The target is a bacterial regulatory protein of the TetR family, and the sequence used here may be a single domain of it. The binding site is a mostly helical surface, bordered by loop residues.

Target sequence: MRLKDENKRSAIYRAAMEVITEDGLAAASMSKIASRAGVSASTIYVYFENKEDMLNKLYLMMKEESGAVVFKGIGERHSVKEALGIFMKNLFHFMIKNPVHFSFHEQFFRSPGISAKAREEGNQCYAPLFELYERAKSEKAVKDYPIPLMAAFVFAPIMDLVHAHRNRELKVDDRLLGRVIEMTWAAIRS

Starting minibinder, 83 residues: MTEAEARAEIRRLDERLVALMEKRFAGESTPADEAEMPEVFFRLAVLYRDLGDDESVEIRIELMQSFLPPEDYRAALARLRAA

This is the structural model for those sequences.
Amino acid sequence: MRLKDENKRSAIYRAAMEVITEDGLAAASMSKIASRAGVSASTIYVYFENKEDMLNKLYLMMKEESGAVVFKGIGERHSVKEALGIFMKNLFHFMIKNPVHFSFHEQFFRSPGISAKAREEGNQCYAPLFELYERAKSEKAVKDYPIPLMAAFVFAPIMDLVHAHRNRELKVDDRLLGRVIEMTWAAIRS
Amino acid sequence: MTEAEARAEIRRLDERLVALMEKRFAGESTPADEAEMPEVFFRLAVLYRDLGDDESVEIRIELMQSFLPPEDYRAALARLRAA
Repeated sequence: MRLKDENKRSAIYRAAMEVITEDGLAAASMSKIASRAGVSASTIYVYFENKEDMLNKLYLMMKEESGAVVFKGIGERHSVKEALGIFMKNLFHFMIKNPVHFSFHEQFFRSPGISAKAREEGNQCYAPLFELYERAKSEKAVKDYPIPLMAAFVFAPIMDLVHAHRNRELKVDDRLLGRVIEMTWAAIRS
Repeated sequence: MTEAEARAEIRRLDERLVALMEKRFAGESTPADEAEMPEVFFRLAVLYRDLGDDESVEIRIELMQSFLPPEDYRAALARLRAA
């Protein structure tokens, strides 16, 4: 792929993510993605071999883009509690600012169509979070539970707050977000 | 051929090319389908070149390399160069 085509690649990936969140993976068409992106339908096959390949590449893009942002402002001077709180705040704000990424996560994060390889690569984008969990356990700051259980208490409350805020079911300001973060800490701390 | 007619033919051939690709992915390609694919690539590339759309020609060459056996790719590329 030539360098001047990076804008085209980005447009195709965004169009693909928009279309599959709008229509679902099964109903999405390569022709609709191509039309949204302003390219011919066969051009899509330069970027995606099929719908499953597309799902996995979009999953990785979501993890790469969110992972580039959600760890900002976290340093070695922060306690486990402080670092986790900063992460949870960054995650909330990222998903509010990026509704297509949020919709993709809500629909596809648990999809069996996402391969083990793509999940491993996505976990590498979130390596600082896994390091934080390991630090928290070694310091005995948190209960000695499996990392997936700990991740559930970190991610699920934030995703539910994003959903409720977007649907005007709950106005989520910094104070309420802080209370939810404290509730997560109370649940997981030693 | 007018530009509008060329672009209409491009759309028709592009739809046909996608149909052939999807048949192959489903394991449903016939020998006739496989023989048709190089011709569809060639006609698309010529139409794009006649419109001066070099980027689209290069995309078709890239797709030819991905979808055609090496011998058929080399033959299609030589045919395009000679046209």

The site comprises target residues Ser40, Ala41, Ser42, Thr43, Tyr45 and Val46, the loop residues Glu49 and Asn50, and a charged patch of Lys4, Asp5 and Lys8. The binder faces it with helices 1 and 3. All structures and outcomes below are computed, and none has been tested by experiment.

## Design 1: L63G

The L63G mutant is predicted to be affinity-reducing, so the starting sequence remains the baseline. Leu63, on binder helix 3, rests against target Ser42, Tyr45 and Val46, whereas glycine only grazes Val46. Removing the side chain probably leaves a cavity, and glycine may also loosen the helix.

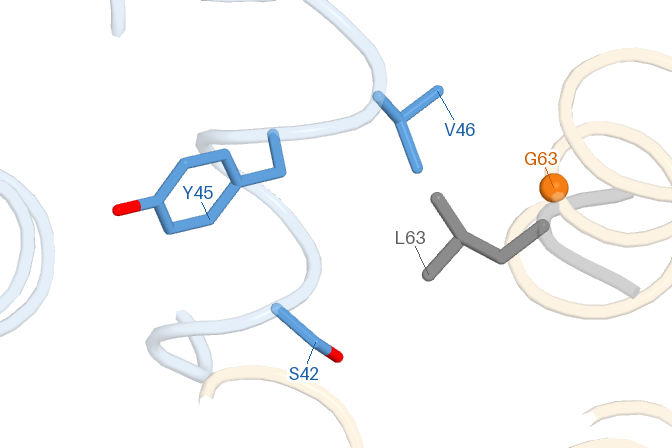
L63G beside target Ser42, Tyr45 and Val46, with the old side chain in gray, the new residue in orange and target residues in blue. In every panel, a dashed line is a polar contact in that particular model; some don't hold up in repeat predictions, and the text doesn't count them.

## Design 2: E22L, F25L and R60Q

Carrying E22L, F25L and R60Q, the binder is predicted to interact far more weakly than the baseline. Before replacement, binder Glu22 hydrogen-bonds to target Tyr45, Phe25 brushes Glu49, and Arg60 hydrogen-bonds to Ser40, Ser42 and Thr43. The variant cannot be placed reliably on the target. Loss of the arginine's bonds is a plausible cause, though the replacements cannot be separated.

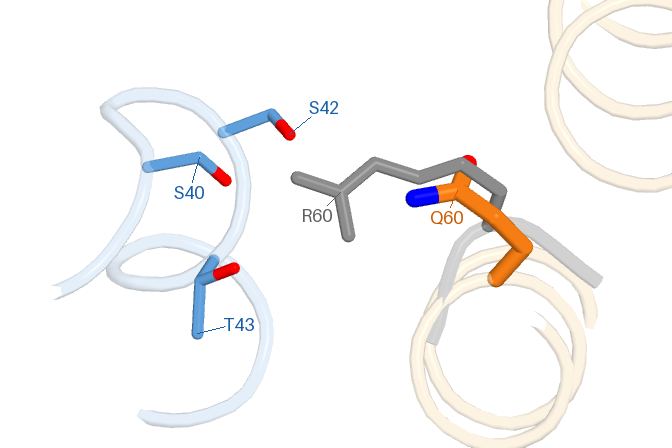
R60Q beside target Ser40, Ser42 and Thr43.

## Design 3: Y48I and E55R

Y48I with E55R is computed to be strongly unfavorable for binding. Tyr48, on binder helix 2, only skims target Ser40, but Glu55, on helix 3, forms a salt bridge with target Lys8. Arginine would put a positive charge near that lysine. Repulsion is only an inference, since no dependable complex emerges and losing the tyrosine may also matter.

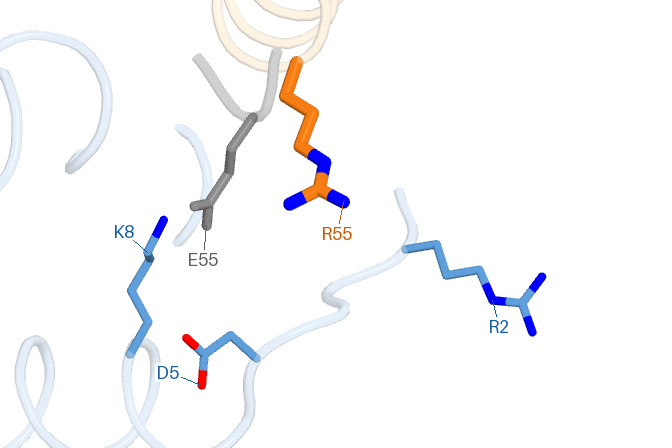
E55R beside target Arg2, Asp5 and Lys8.

## Design 4: M21L and S66M

Predicted affinity for M21L with S66M is improved, and this design becomes the baseline. Leu21, on binder helix 1, keeps the methionine's contact with target Tyr45. On helix 3, Ser66 has no consistent partner, whereas Met66 reaches target Val46. The added nonpolar contact could explain the gain, although leucine may contribute too.

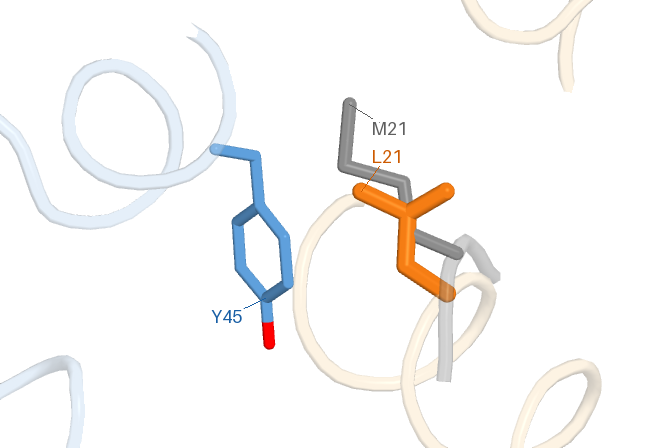
M21L beside target Tyr45.

## Design 5: F25N

The F25N mutant is predicted to be affinity-enhancing and is carried forward. In the baseline, binder Phe25 lies against target Tyr45 and Glu49; asparagine makes only light contact with these and Asn50. The contacts alone do not explain the gain, but a small amide may suit this polar loop better than an aromatic ring.

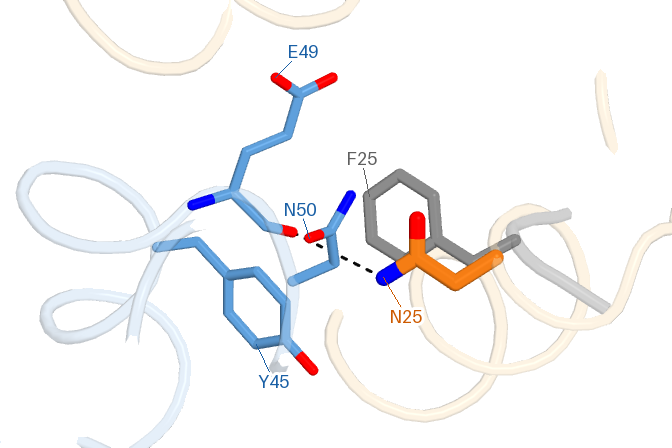
F25N beside target Tyr45, Glu49 and Asn50.

## Design 6: I59A, D72L and L80Y

With I59A, D72L and L80Y, the binder forms a weaker modelled interaction than the baseline. Binder Ile59 sits against target Thr43, while alanine just reaches Val46. Positions 72 and 80, on helix 4, make no lasting target contact before or after. The cost could come from altered packing at the interface or from effects on the binder's own fold.

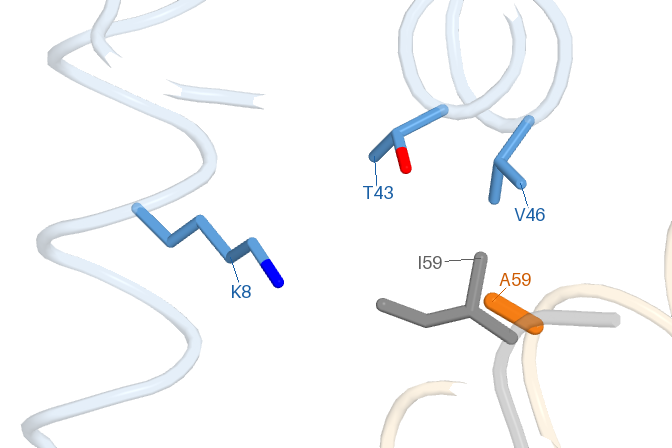
I59A beside target Lys8, Thr43 and Val46.

## Design 7: L17V, L21E and Y48F

Together, L17V, L21E and Y48F are predicted to be highly unfavorable. Binder Leu17 and Leu21 lie against target Ser42 and Tyr45, respectively, and Tyr48 grazes Ser40. The variant has no trustworthy binding geometry. Valine is shorter than leucine and less suited to a helix, and glutamate brings charge to a nonpolar contact, so either could disturb helix 1.

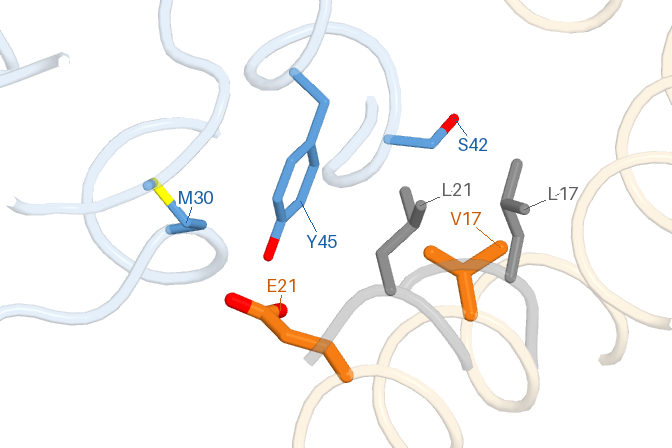
L21E and L17V, with the variant laid onto the earlier design's pose, beside target Met30, Ser42 and Tyr45.

## Design 8: V18P

Computed affinity for V18P is severely compromised. Binder Val18 fits against target Ala41, Ser42 and Tyr45. Proline loses the Ser42 contact, although binder Asp14 gains packing against Ser40 and Ala41. These small shifts hardly explain so large a loss. More likely, proline, which lacks a backbone amide hydrogen, strains helix 1.

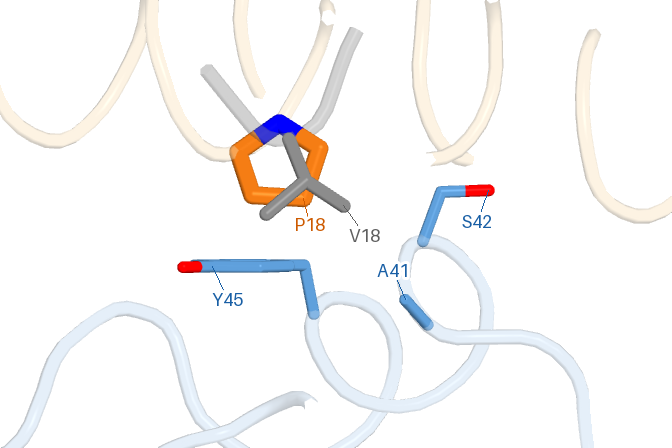
V18P beside target Ala41, Ser42 and Tyr45.

## Design 9: I59N

The prediction classes I59N as affinity-reducing. Binder Ile59 contacts target Thr43, whereas asparagine lies against Val46. An amide pressed against a nonpolar side chain gives up water without gaining a hydrogen bond, which may account for the penalty.

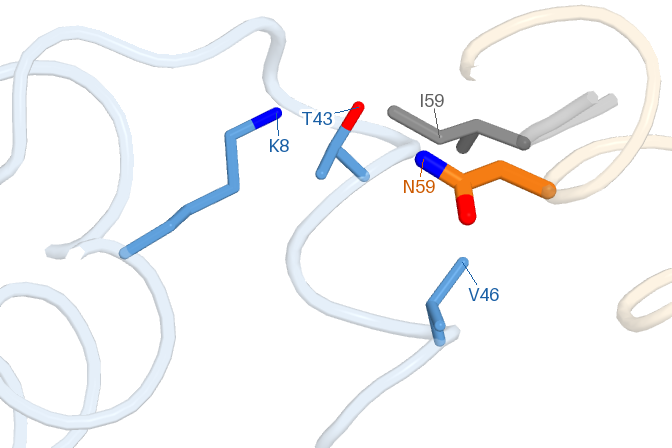
I59N beside target Lys8, Thr43 and Val46.

## Design 10: F67I

Carrying F67I, the binder roughly matches the baseline in predicted affinity, and the replacement is not kept. Phe67, on binder helix 3, leans on target Tyr45 and Glu49; isoleucine maintains neither contact. Meanwhile, binder Glu22 gains a hydrogen bond to Tyr45. Either this bond compensates or the ring contributes little.

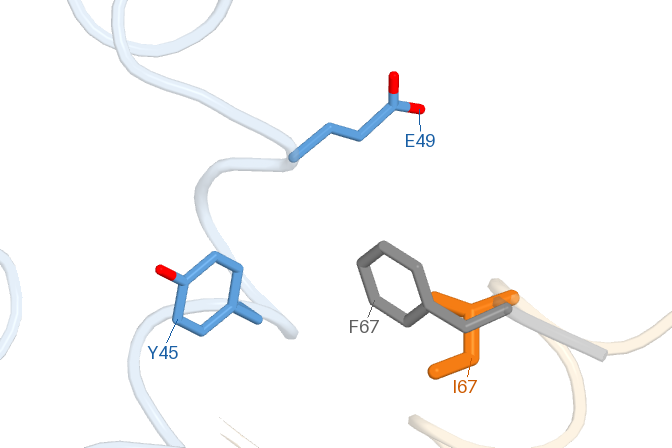
F67I beside target Tyr45 and Glu49.

## Design 11: E22K and F67N

E22K with F67N is modelled as very unfavorable for binding. Binder residue 22 only brushes target Tyr45, whether glutamate or lysine. Asn67 loses the ring's contacts with Tyr45 and Glu49, while binder Asp14 gains a hydrogen bond to Ser40. Since F67I tolerates the same loss, the cause may be asparagine's polarity, the charge reversal, or the absence of Glu22 as a substitute partner for Tyr45.

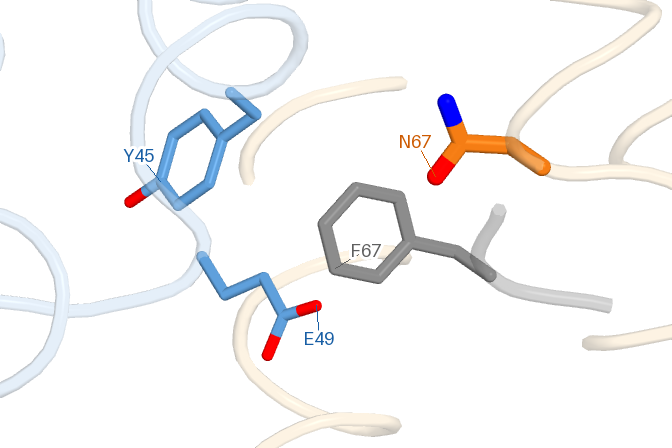
F67N beside target Tyr45 and Glu49.

## Design 12: E55L, R60K and F67L

Expected affinity for E55L, R60K and F67L is greatly compromised. Binder Glu55, though close to the like-charged target Asp5, forms salt bridges with Lys4 and Lys8; leucine merely grazes Lys8. Binder Lys60 keeps the hydrogen bonds to Ser40 and Ser42 but misses Thr43, which arginine's broader guanidinium group reaches. Leu67 loses contact with Tyr45 and Glu49. Given the tolerance of F67I, the polar losses are the likelier cause.

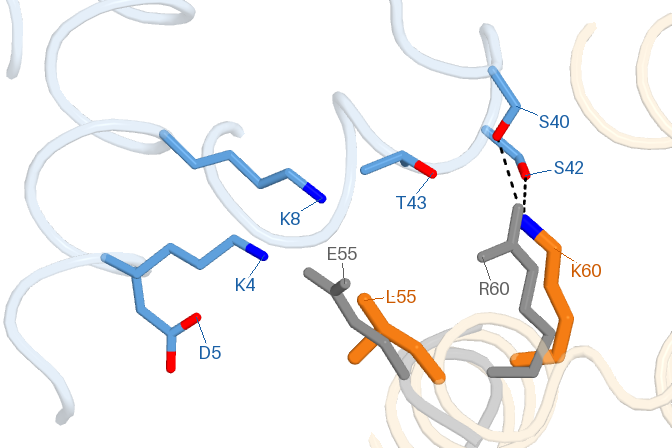
R60K and E55L beside target Lys4, Asp5, Lys8, Ser40, Ser42 and Thr43.

## Design 13: V18S and N25H

The mutant with V18S and N25H is predicted to be sharply affinity-reducing. At binder position 18, close packing with target Ala41, Ser42 and Tyr45 gives way to glancing contacts with Ser31, Ala41 and Tyr45. His25 settles against target Asn50, replacing asparagine's lighter contacts, and binder Asp14 gains packing against Ser40 and Ala41. Serine is probably too small and polar to stand in for valine, though histidine may share the blame.

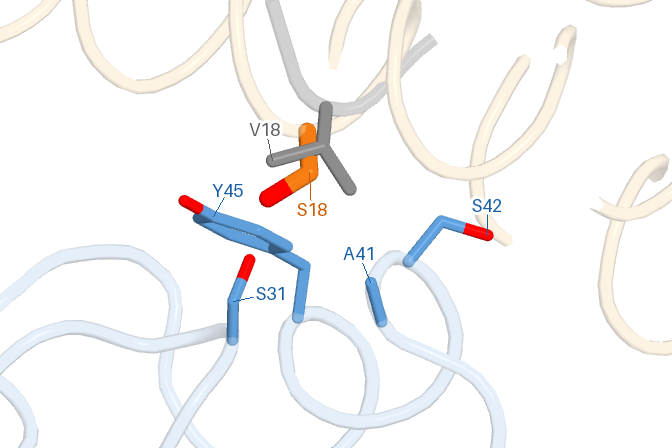
V18S beside target Ser31, Ala41, Ser42 and Tyr45.

## Design 14: P38A, F41I and I59A

Carrying P38A, F41I and I59A, the binder forms a stronger predicted interaction, and all three replacements enter the baseline. Binder positions 38 and 41, on helix 2, have no persistent target contact in either form. Ala59 trades isoleucine's packing against target Thr43 for a slight touch on Val46. Elsewhere, binder Arg24 gains a salt bridge with Glu49, and binder Glu62 comes to rest against Val46.

The replacements may subtly reposition the helices. I59A also occurs in the weaker design 6, so its value cannot be judged apart from its companions.

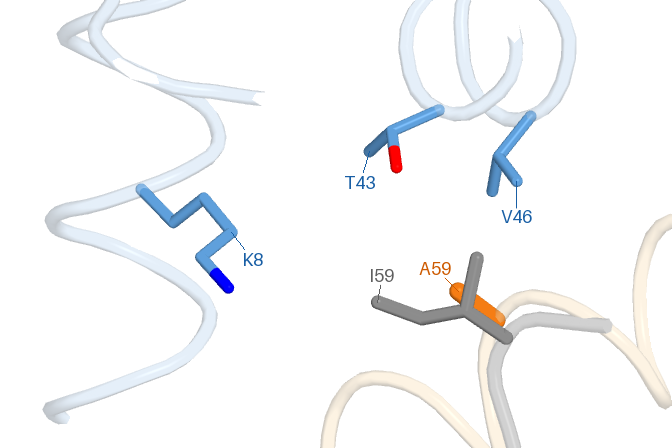
I59A beside target Lys8, Thr43 and Val46.

## Design 15: A35R and I61V

A35R with I61V has essentially no effect on predicted binding, and the baseline stands. Neither binder position 35, on helix 2, nor 61, on helix 3, engages the target consistently before or after, which probably explains the tolerance.

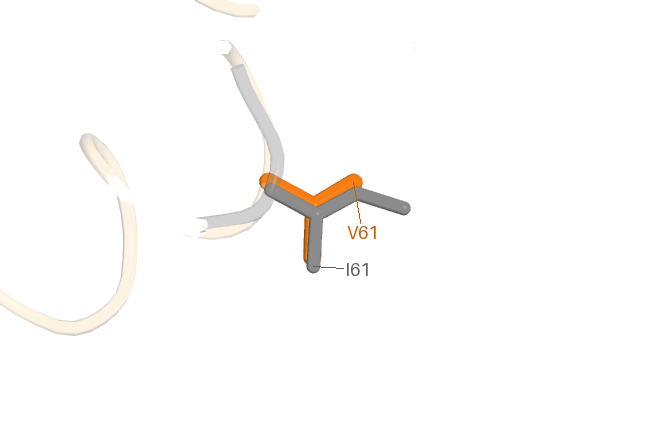
I61V, with no target residue close enough to be drawn.

## Design 16: A19E

Modelled affinity for A19E is about unaltered, and the replacement is not adopted. Although binder position 19 adjoins Val18, neither alanine nor glutamate holds a target contact there. Successive residues in a helix point about 100 degrees apart, so neighbors can have very different roles.

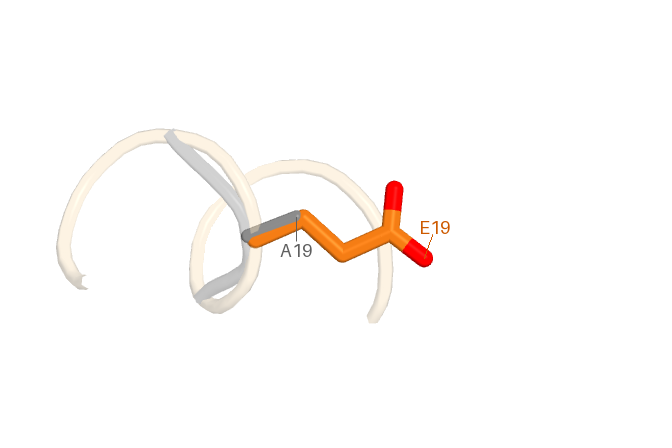
A19E, with no target residue near enough to be shown.

## Design 17: D14N and L63V

The mutant with D14N and L63V is predicted to be strongly affinity-reducing. Binder Asp14 hydrogen-bonds to target Ser40 and Ser42 and to the backbone of Ala41 and Ser42, while Leu63 fits against Ser42, Tyr45 and Val46. The variant yields no convincing bound arrangement. Asparagine exchanges an acceptor oxygen for a donor and removes the charge, and valine has less reach than leucine; either or both could be responsible.

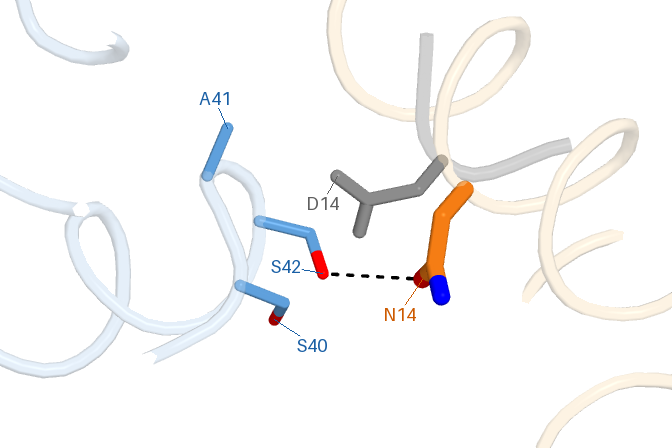
D14N beside target Ser40, Ala41 and Ser42.

## The resulting interface

Design 14 is the best overall. It carries M21L, F25N, P38A, F41I, I59A and S66M, has a confidently modelled interface, and is predicted to bind far better than the starting sequence.

Final sequence: MTEAEARAEIRRLDERLVALLEKRNAGESTPADEAEMAEVIFRLAVLYRDLGDDESVEARIELMQMFLPPEDYRAALARLRAA

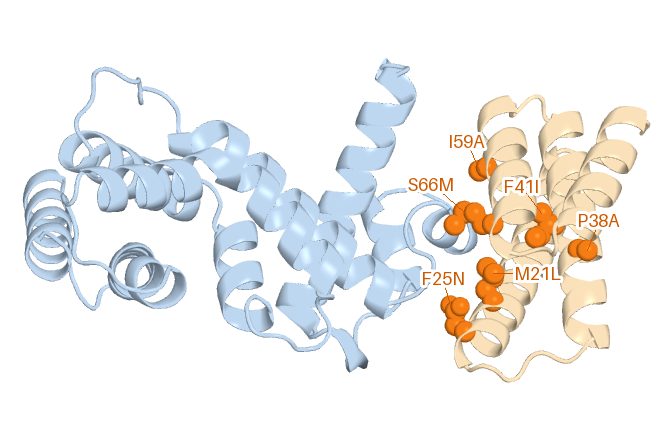
The whole final complex, with the target in pale blue, the binder in pale orange and side chains that differ from the start as orange spheres.

The predictions favor a polar anchor at target Ser40 through Thr43, supplied by the carboxylate of binder Asp14 and the guanidinium of Arg60, with Glu55 pairing with target Lys8. Every design that alters one of these fares far worse, although each also carries other replacements.

Around this anchor, they favor nonpolar side chains at binder positions 17, 18, 21, 63 and 66, covering target Ala41, Ser42, Tyr45 and Val46. At the loop, they favor polar partners: binder Arg24 pairs with target Glu49, and Asn25 hydrogen-bonds to its backbone in the final complex. Binder Phe67 can give way to isoleucine with Glu22 present, and positions 19, 35 and 61 tolerate the replacements tried.

The predictions argue against proline at binder position 18, glycine at 63 and asparagine at 59. Less directly, they warn against putting polar side chains into the nonpolar patch or removing the charges that hold the anchor.